Mutating a minibinder against an HTH cro/C1-type domain-containing protein

The target is an HTH cro/C1-type domain-containing protein.

Target sequence: MPIVVDIDVMLARRKMSVGELAERVGITPANLAVLKNGRAKAVRFTTLAALCEVLGCQPGDLLRWEPDERGAEARPGGPAAAEEAVEA

Starting binder sequence: PSEEAREAALAFLLDNPNLEDLELFVDDEKRSVGIRAKNSVVEFPAKSREEMRRYFRGMVRAIEEFLRRQ

Here is the predicted structure of the unmutated complex.
């Protein structure tokens, strides 16, 4: 799985929609969805910087690479499942 | 380790500081993570998922430090 930009917690804290974030960052909602859903193979630094500024956070709060970091090591049970928190 | 990747990535970013030219990327075929600029790239091919995760973490730390210095 490529790069994930994990914005869900920050959007909830700021009561901001994906569409509003995309507008403030200056990218399309479709492009933001690609980042959010882990389909991006690359993330521009200008996009990342804008996200962090609007959301009030650091790159490490947002950037993830799928995998082994959390659920995969612990107890996959079924490796097919994505390990995002929303699945629980 | 992730510190090696962080140091190399930070040095690369300081040499290529124009944000408009920079992107973080992964390459599934090579199993690599890197940062690309207009005419140059720093890239770490990984032999395992754990090594990839460590390189990715180092890259993220370098990006944080670089953006903080802006």
């Amino acid at each position: 799985m490529p790069i994930v930009v994990d914005i869900d917690v920050m959007l909830a804290r700021r009561k901001m929609s994906v569409g509003e974030l995309a507008e403030r960052v200056g990218i399309t909602p479709a492009n933001l969805a690609v980042l959010k859903n882990g389909r991006a193979k690359a993330v521009r630094f200008t996009t990342l910087a804008a996200l962090c500024e609007v959301l009030g956070c650091q790159p490490g709060d947002l950037l993830r690479w799928e995998p082994d970091e959390r659920g995969a090591e612990a107890r996959p049970g079924g490796p097919a499942a994505a390990e995002e928190a929303v699945e629980a | 380790p992730s510190e090696e990747a962080r140091e190399a990535a930070l040095a690369f970013l300081l040499d290529n500081p124009n944000l408009e030219d920079l992107e973080l990327f992964v390459d599934d075929e090579k199993r690599s993570v890197g940062i690309r600029a207009k005419n140059s790239v720093v890239e770490f091919p990984a032999k395992s998922r754990e090594e990839m995760r460590r390189y990715f973490r180092g890259m993220v730390r370098a990006i944080e430090e670089f953006l903080r210095r802006q």

All structures and binding effects here are computed rather than measured, and may be mistaken.

The starting binder is our first reference. The mutation R53->E reverses a charge in its second helix, where the arginine lies against target W65. The predicted binding is about unchanged. Glutamate also reaches that ring, so the contact probably needs no positive charge.

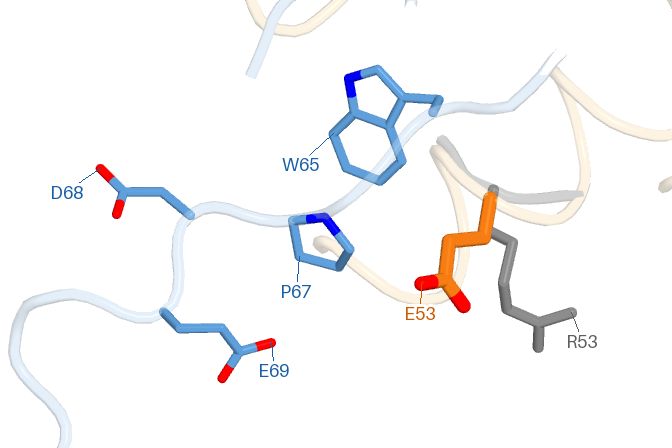
R53->E near target W65, P67, D68 and E69, with the old side chain gray, the new one orange and target residues blue. In every panel, a dashed line is a polar contact in that particular model; the text goes by what most predictions agree on, which may be fewer bonds.

The next mutant combines L22->I, E23->R, F25->N and V26->L, in and just before the binder's first strand. Binder L22 meets target F45, E23 and F25 meet target A42, and V26 meets target P2, I3 and K41. Due to these mutations, the modelled interaction is undermined. The arginine approaches target R44, and binder L24 loses target I3 and L63. Charge repulsion and disturbed packing may both contribute.

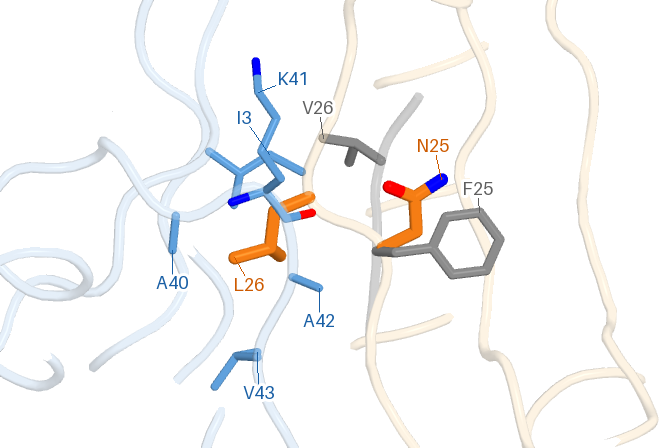
V26->L and F25->N near target I3 and A40 to V43, with the old binder overlaid on the new pose.

Now take L19->M, L24->H, E50->V and F56->W. Binder L19 touches target F45, L24 touches target I3 and L63, F56 spans target I3 and L63 to W65, and E50 has no stable partner. The thing to know is that this set weakens the predicted interaction. Histidine keeps the backbone hydrogen bond to target V43 but loses target L63. A polar ring may suit this hydrophobic spot poorly, though its effect is not isolated.

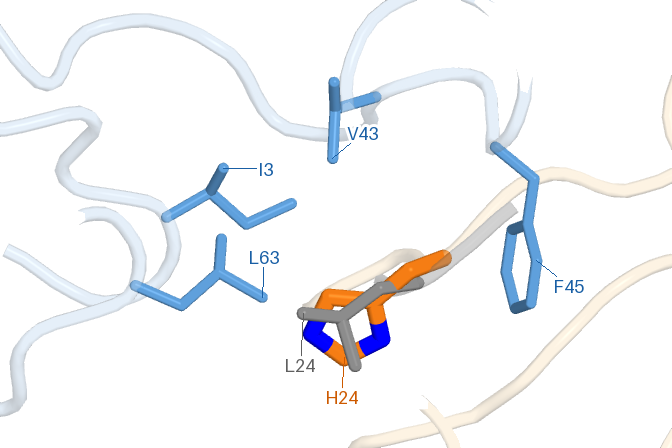
L24->H among target I3, V43, F45 and L63.

R53->K replaces the arginine on target W65 with another positive residue. In its presence, computed binding appears essentially unaffected. Lysine keeps the ring contact and adds a salt bridge to target E66, which may be too exposed to water to matter.

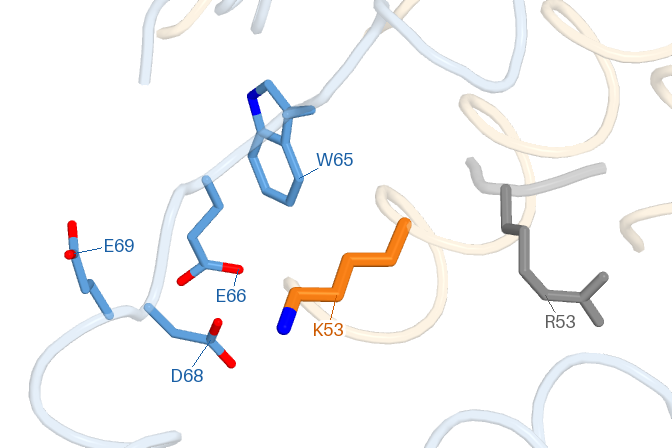
R53->K beside target W65, E66, D68 and E69.

V60->F enlarges a second-helix residue that rests on target L63. According to the structural model, it greatly decreases binding. Phenylalanine also reaches target R64 and W65, but binder L24 and F56 both lose target L63. The ring probably crowds out its neighbours.

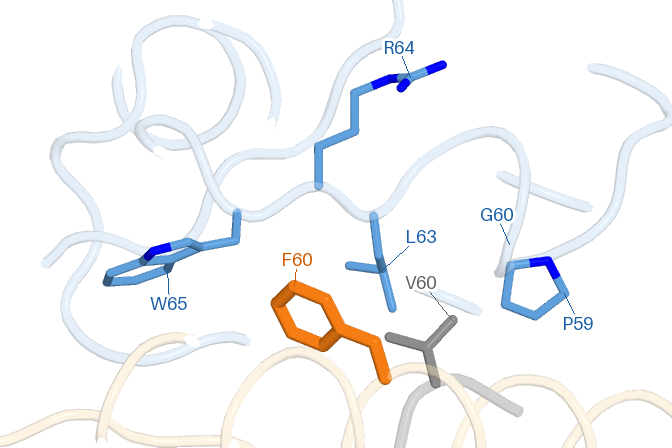
V60->F near target P59, G60 and L63 to W65.

D28->M and R31->F alter a binder loop and the second strand. The aspartate only grazes target P2 and K41, and the arginine has no lasting contact. Of the reference and this mutant, the better predicted binder is the mutant. Both new side chains, along with binder V26, now meet target W65, plausibly burying more of its ring. The pair is carried forward in the new reference.

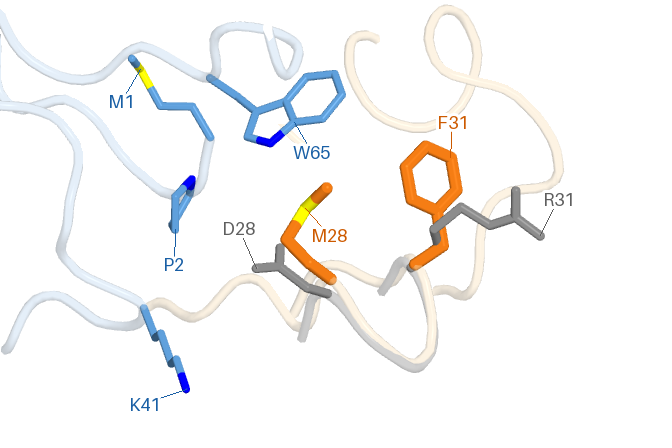
D28->M and R31->F with target M1, P2, K41 and W65.

R49->D reverses another second-helix charge that lies against target W65. The prediction is improved binding, and this mutant becomes the reference. Aspartate keeps that contact and adds target P67, while binder V26 and M28 gain target P2. A shorter or negative side chain may let this end of the interface settle more closely.

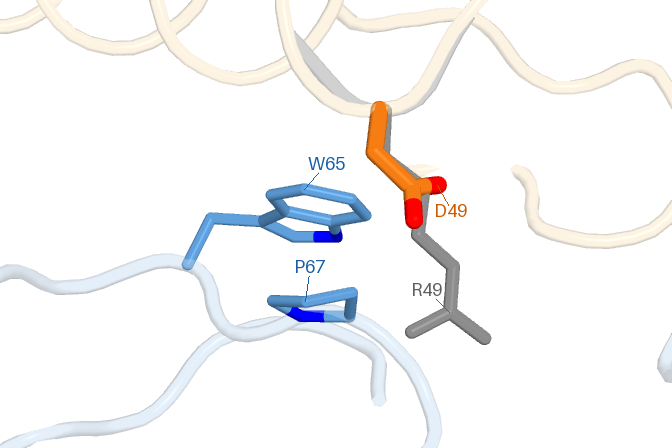
R49->D by target W65 and P67, with the old binder overlaid on the new pose.

L22->V and I63->L change binder residues that both touch target F45, the isoleucine also meeting target P59. Due to this pair, the predicted interaction is undermined. The replacements keep those partners, but binder L24 loses target L63, and binder V26 and M28 lose target P2. Small changes of shape seem to travel along the interface.

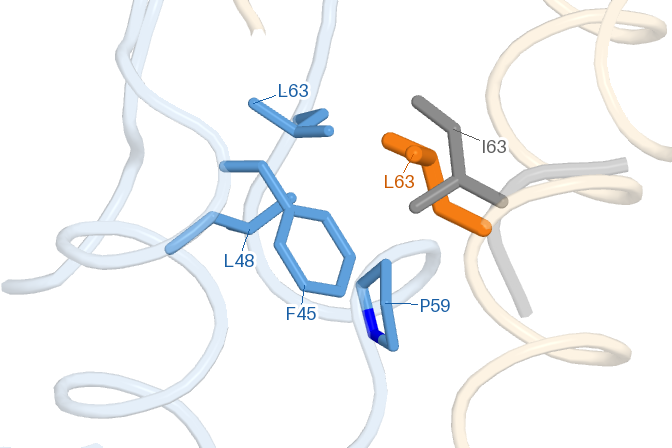
I63->L among target F45, L48, P59 and L63.

Consider L22->I alone. This loop leucine lies against target F45 and shares a backbone hydrogen bond with it. The point to note is that the mutation weakens the modelled interaction. Both local contacts survive, yet the same contacts with target L63 and P2 disappear. Isoleucine and valine both branch next to the backbone, which may fit poorly here.

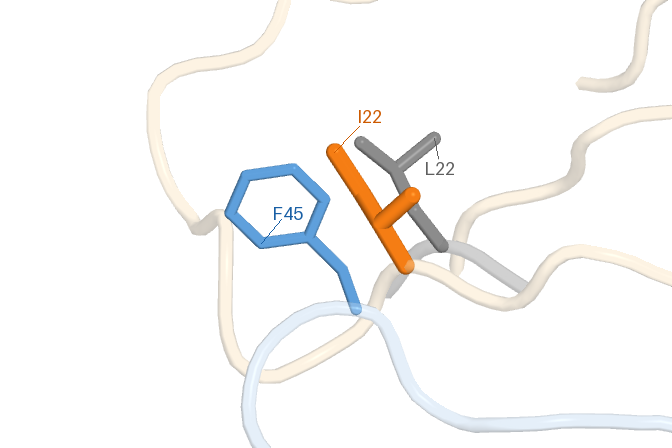
L22->I against target F45.

V60->W puts tryptophan where valine touches target P59 and L63. In its presence, predicted binding appears sharply diminished. Tryptophan retains only target L63, which binder L24 loses. As with phenylalanine, excess bulk is the likely cause.

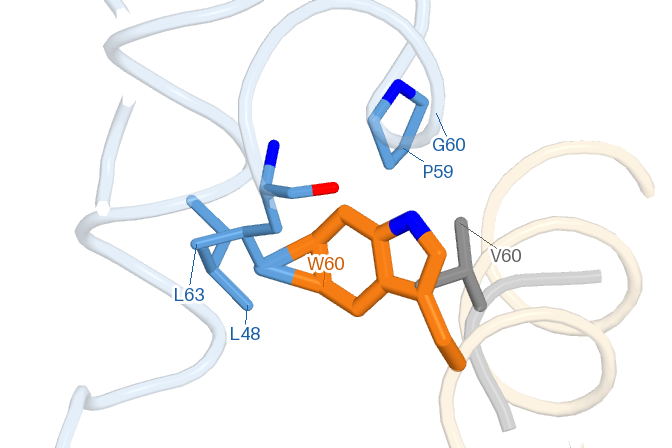
V60->W near target L48, P59, G60 and L63.

Next come L19->M, E20->D, M52->S and F56->W. Binder L19 brushes target F45 and T46, E20 brushes target T46, M52 meets target W65, and F56 covers target I3 and L63 to W65. According to the model, the set greatly decreases binding. Methionine sits closer to its partners, but tryptophan misses target I3, and binder V26 and F31 lose target W65. Disruption of this hydrophobic cluster is plausible, though no single mutation can be blamed.

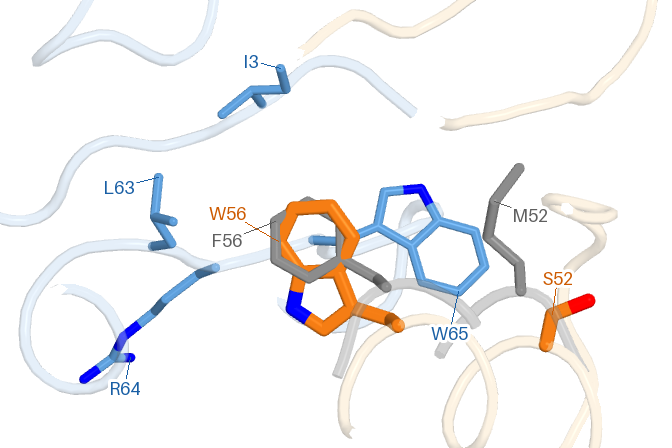
F56->W and M52->S with target I3 and L63 to W65.

R53->I makes the arginine's position on target W65 hydrophobic. Of the reference and the mutant, neither is clearly the better predicted binder. Isoleucine touches target W65 and P67, so the added contact seems worth little.

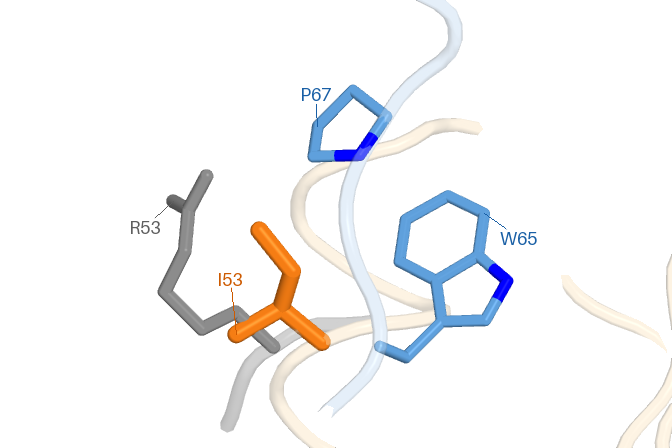
R53->I beside target W65 and P67.

R53->K returns on the current reference, again replacing the arginine on target W65. The computed call is roughly unchanged binding. Lysine meets target W65 and P67, further suggesting that this position tolerates varied chemistry.

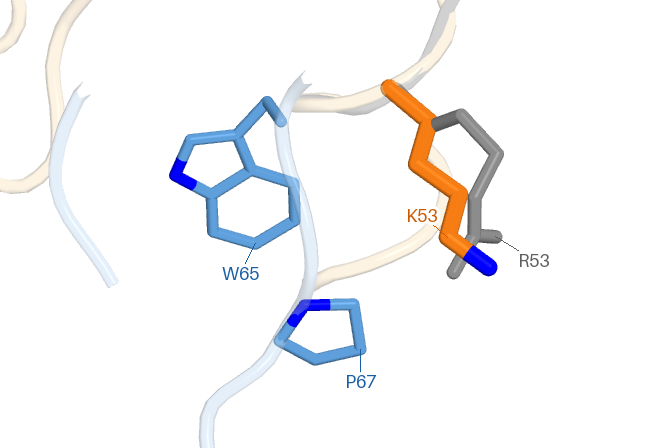
R53->K beside target W65 and P67.

E20->D shortens a binder loop residue that skims target T46. With this mutation, the predicted interaction is largely undisturbed. Aspartate only brushes target R44 and T46, so its length probably matters little.

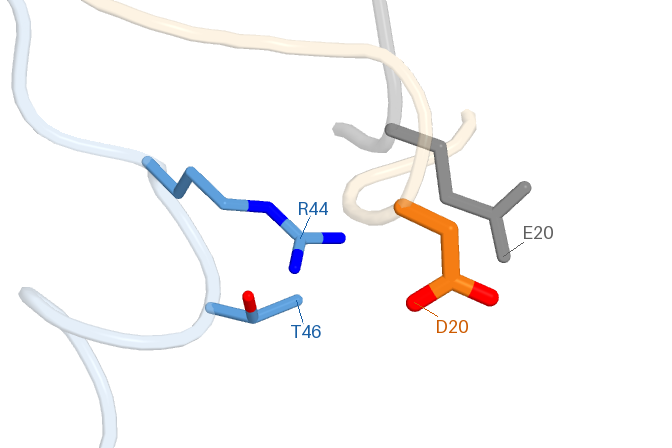
E20->D near target R44 and T46.

M28->D and F31->R restore the starting residues where methionine touches target M1 and P2 and phenylalanine touches target W65. The thing to know is that this greatly weakens the predicted interaction. Arginine finds no stable partner, aspartate sits near the like charge of target D68, and binder V26 loses target W65. Lost burial and repulsion probably both count.

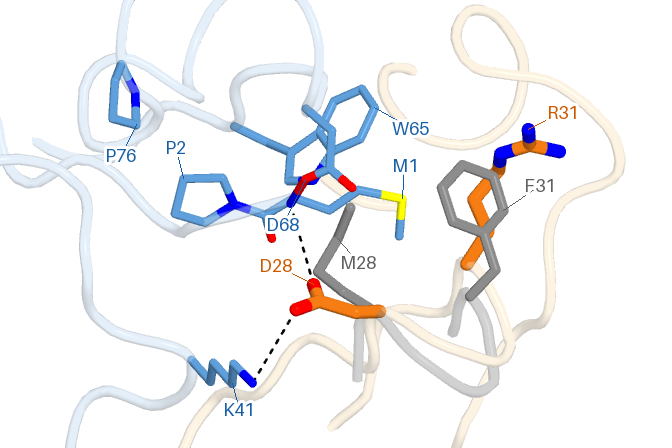
M28->D and F31->R with target M1, P2, W65 and D68.

E29->L and F56->E pair a loop residue that grazes target G77 and G78 with the phenylalanine spanning target I3 and L63 to W65. In their presence, computed binding appears severely diminished. The binder cannot be placed reliably, so new contacts are unknown. A charge in the hydrophobic centre is the likelier cause, but the mutations are not separated.

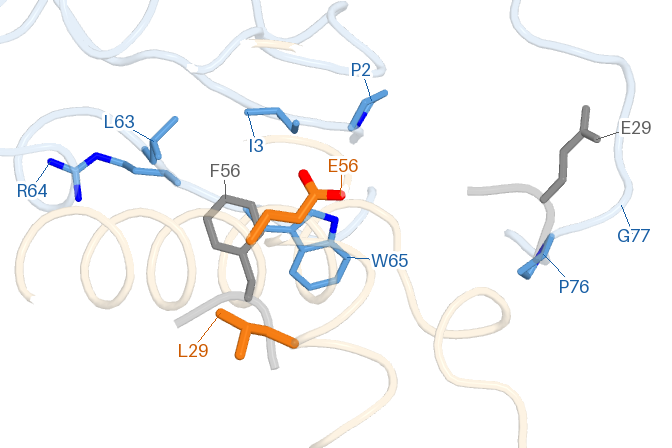
F56->E and E29->L overlaid on the earlier pose, near target I3, L63, W65 and G77.

E23->P and E29->K change a first-strand residue on target A42 and the same loop residue near target G77 and G78. According to the model, they greatly decrease binding. Again no trustworthy arrangement emerges. Proline restricts the backbone and lacks an amide hydrogen, so it may distort the strand that pairs with the target.

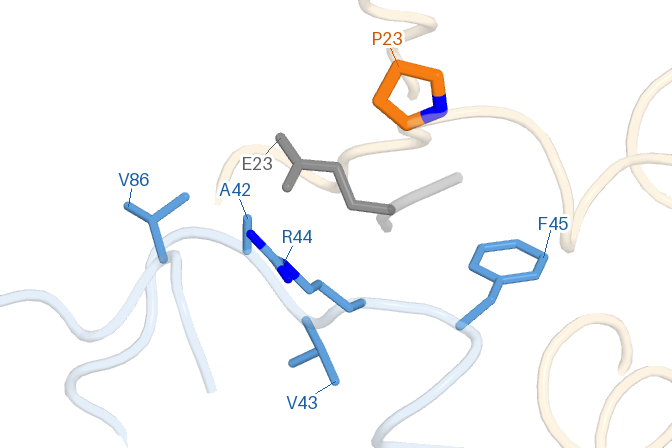
E23->P overlaid on the earlier pose, near target A42 to F45.

L13->R introduces a charge in the binder's first helix, where leucine touches target F45. Of the two designs, the better predicted binder is the reference. Arginine makes no lasting contact, and gains elsewhere apparently fail to offset the lost hydrophobic cover.

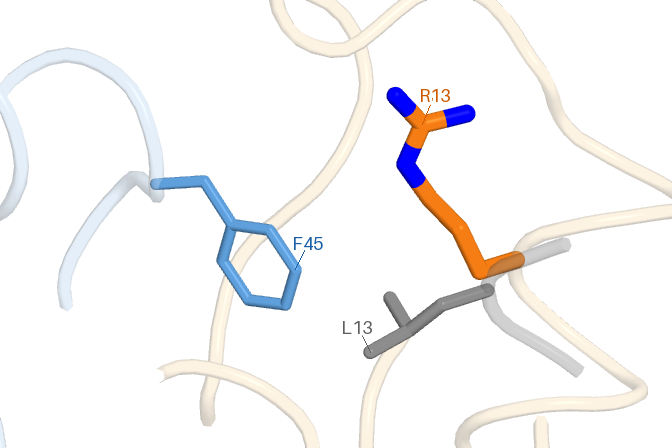
L13->R near target F45.

Now combine F12->V, P17->A, E29->K and R36->K. Binder F12 and P17 have no stable target partners, E29 grazes target G77 and G78, and R36 grazes target A42. The prediction is improved binding, and all four are kept. No new side chain holds a target contact, but binder L14 replaces L13 on target F45, binder L19 gains target T46, and binder M28 gains target W65. The benefit may be indirect, and the contacts do not reveal which mutation supplies it.

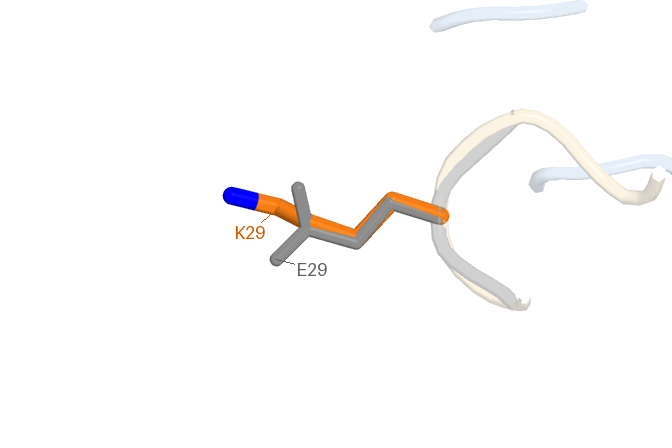
E29->K with the old binder overlaid on the new pose and no target residue close enough to draw.

This mutant is the best design overall, predicted to bind far better than the start. It carries F12->V, P17->A, D28->M, E29->K, R31->F, R36->K and R49->D.

Final binder sequence: PSEEAREAALAVLLDNANLEDLELFVDMKKFSVGIKAKNSVVEFPAKSDEEMRRYFRGMVRAIEEFLRRQ

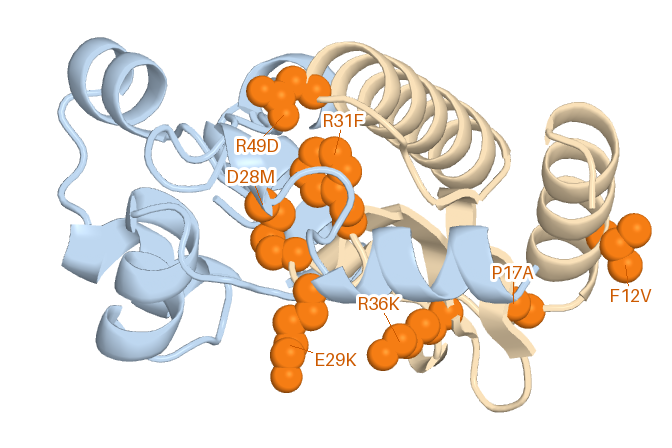
The final complex, with the target pale blue, the binder pale orange and side chains that differ from the start as orange spheres.

The predictions favor a paired strand with hydrophobic packing at both ends. Binder L22, L24 and V26 make backbone hydrogen bonds to target F45, V43 and K41, respectively. Target F45 is covered by nonpolar binder residues L14, L19, L22, I35, I63 and F66. Target W65 is surrounded by binder V26, M52, F56 and the hydrophobic pair M28 and F31. Between these patches, binder L24 and F56 meet target I3 and L63, with a small valine at binder position 60. At the edge, aspartate is preferred to arginine at binder position 49 and forms a salt bridge with target R75 in the final model, while binder position 53 accepts every replacement tried.

The predictions disfavor aromatic bulk at binder position 60, branching next to the backbone at 22, arginine at 13 and the original charged pair at 28 and 31. Less certainly, because these mutations come with others, they also argue against proline or arginine at 23, histidine at 24, and tryptophan or glutamate at 56.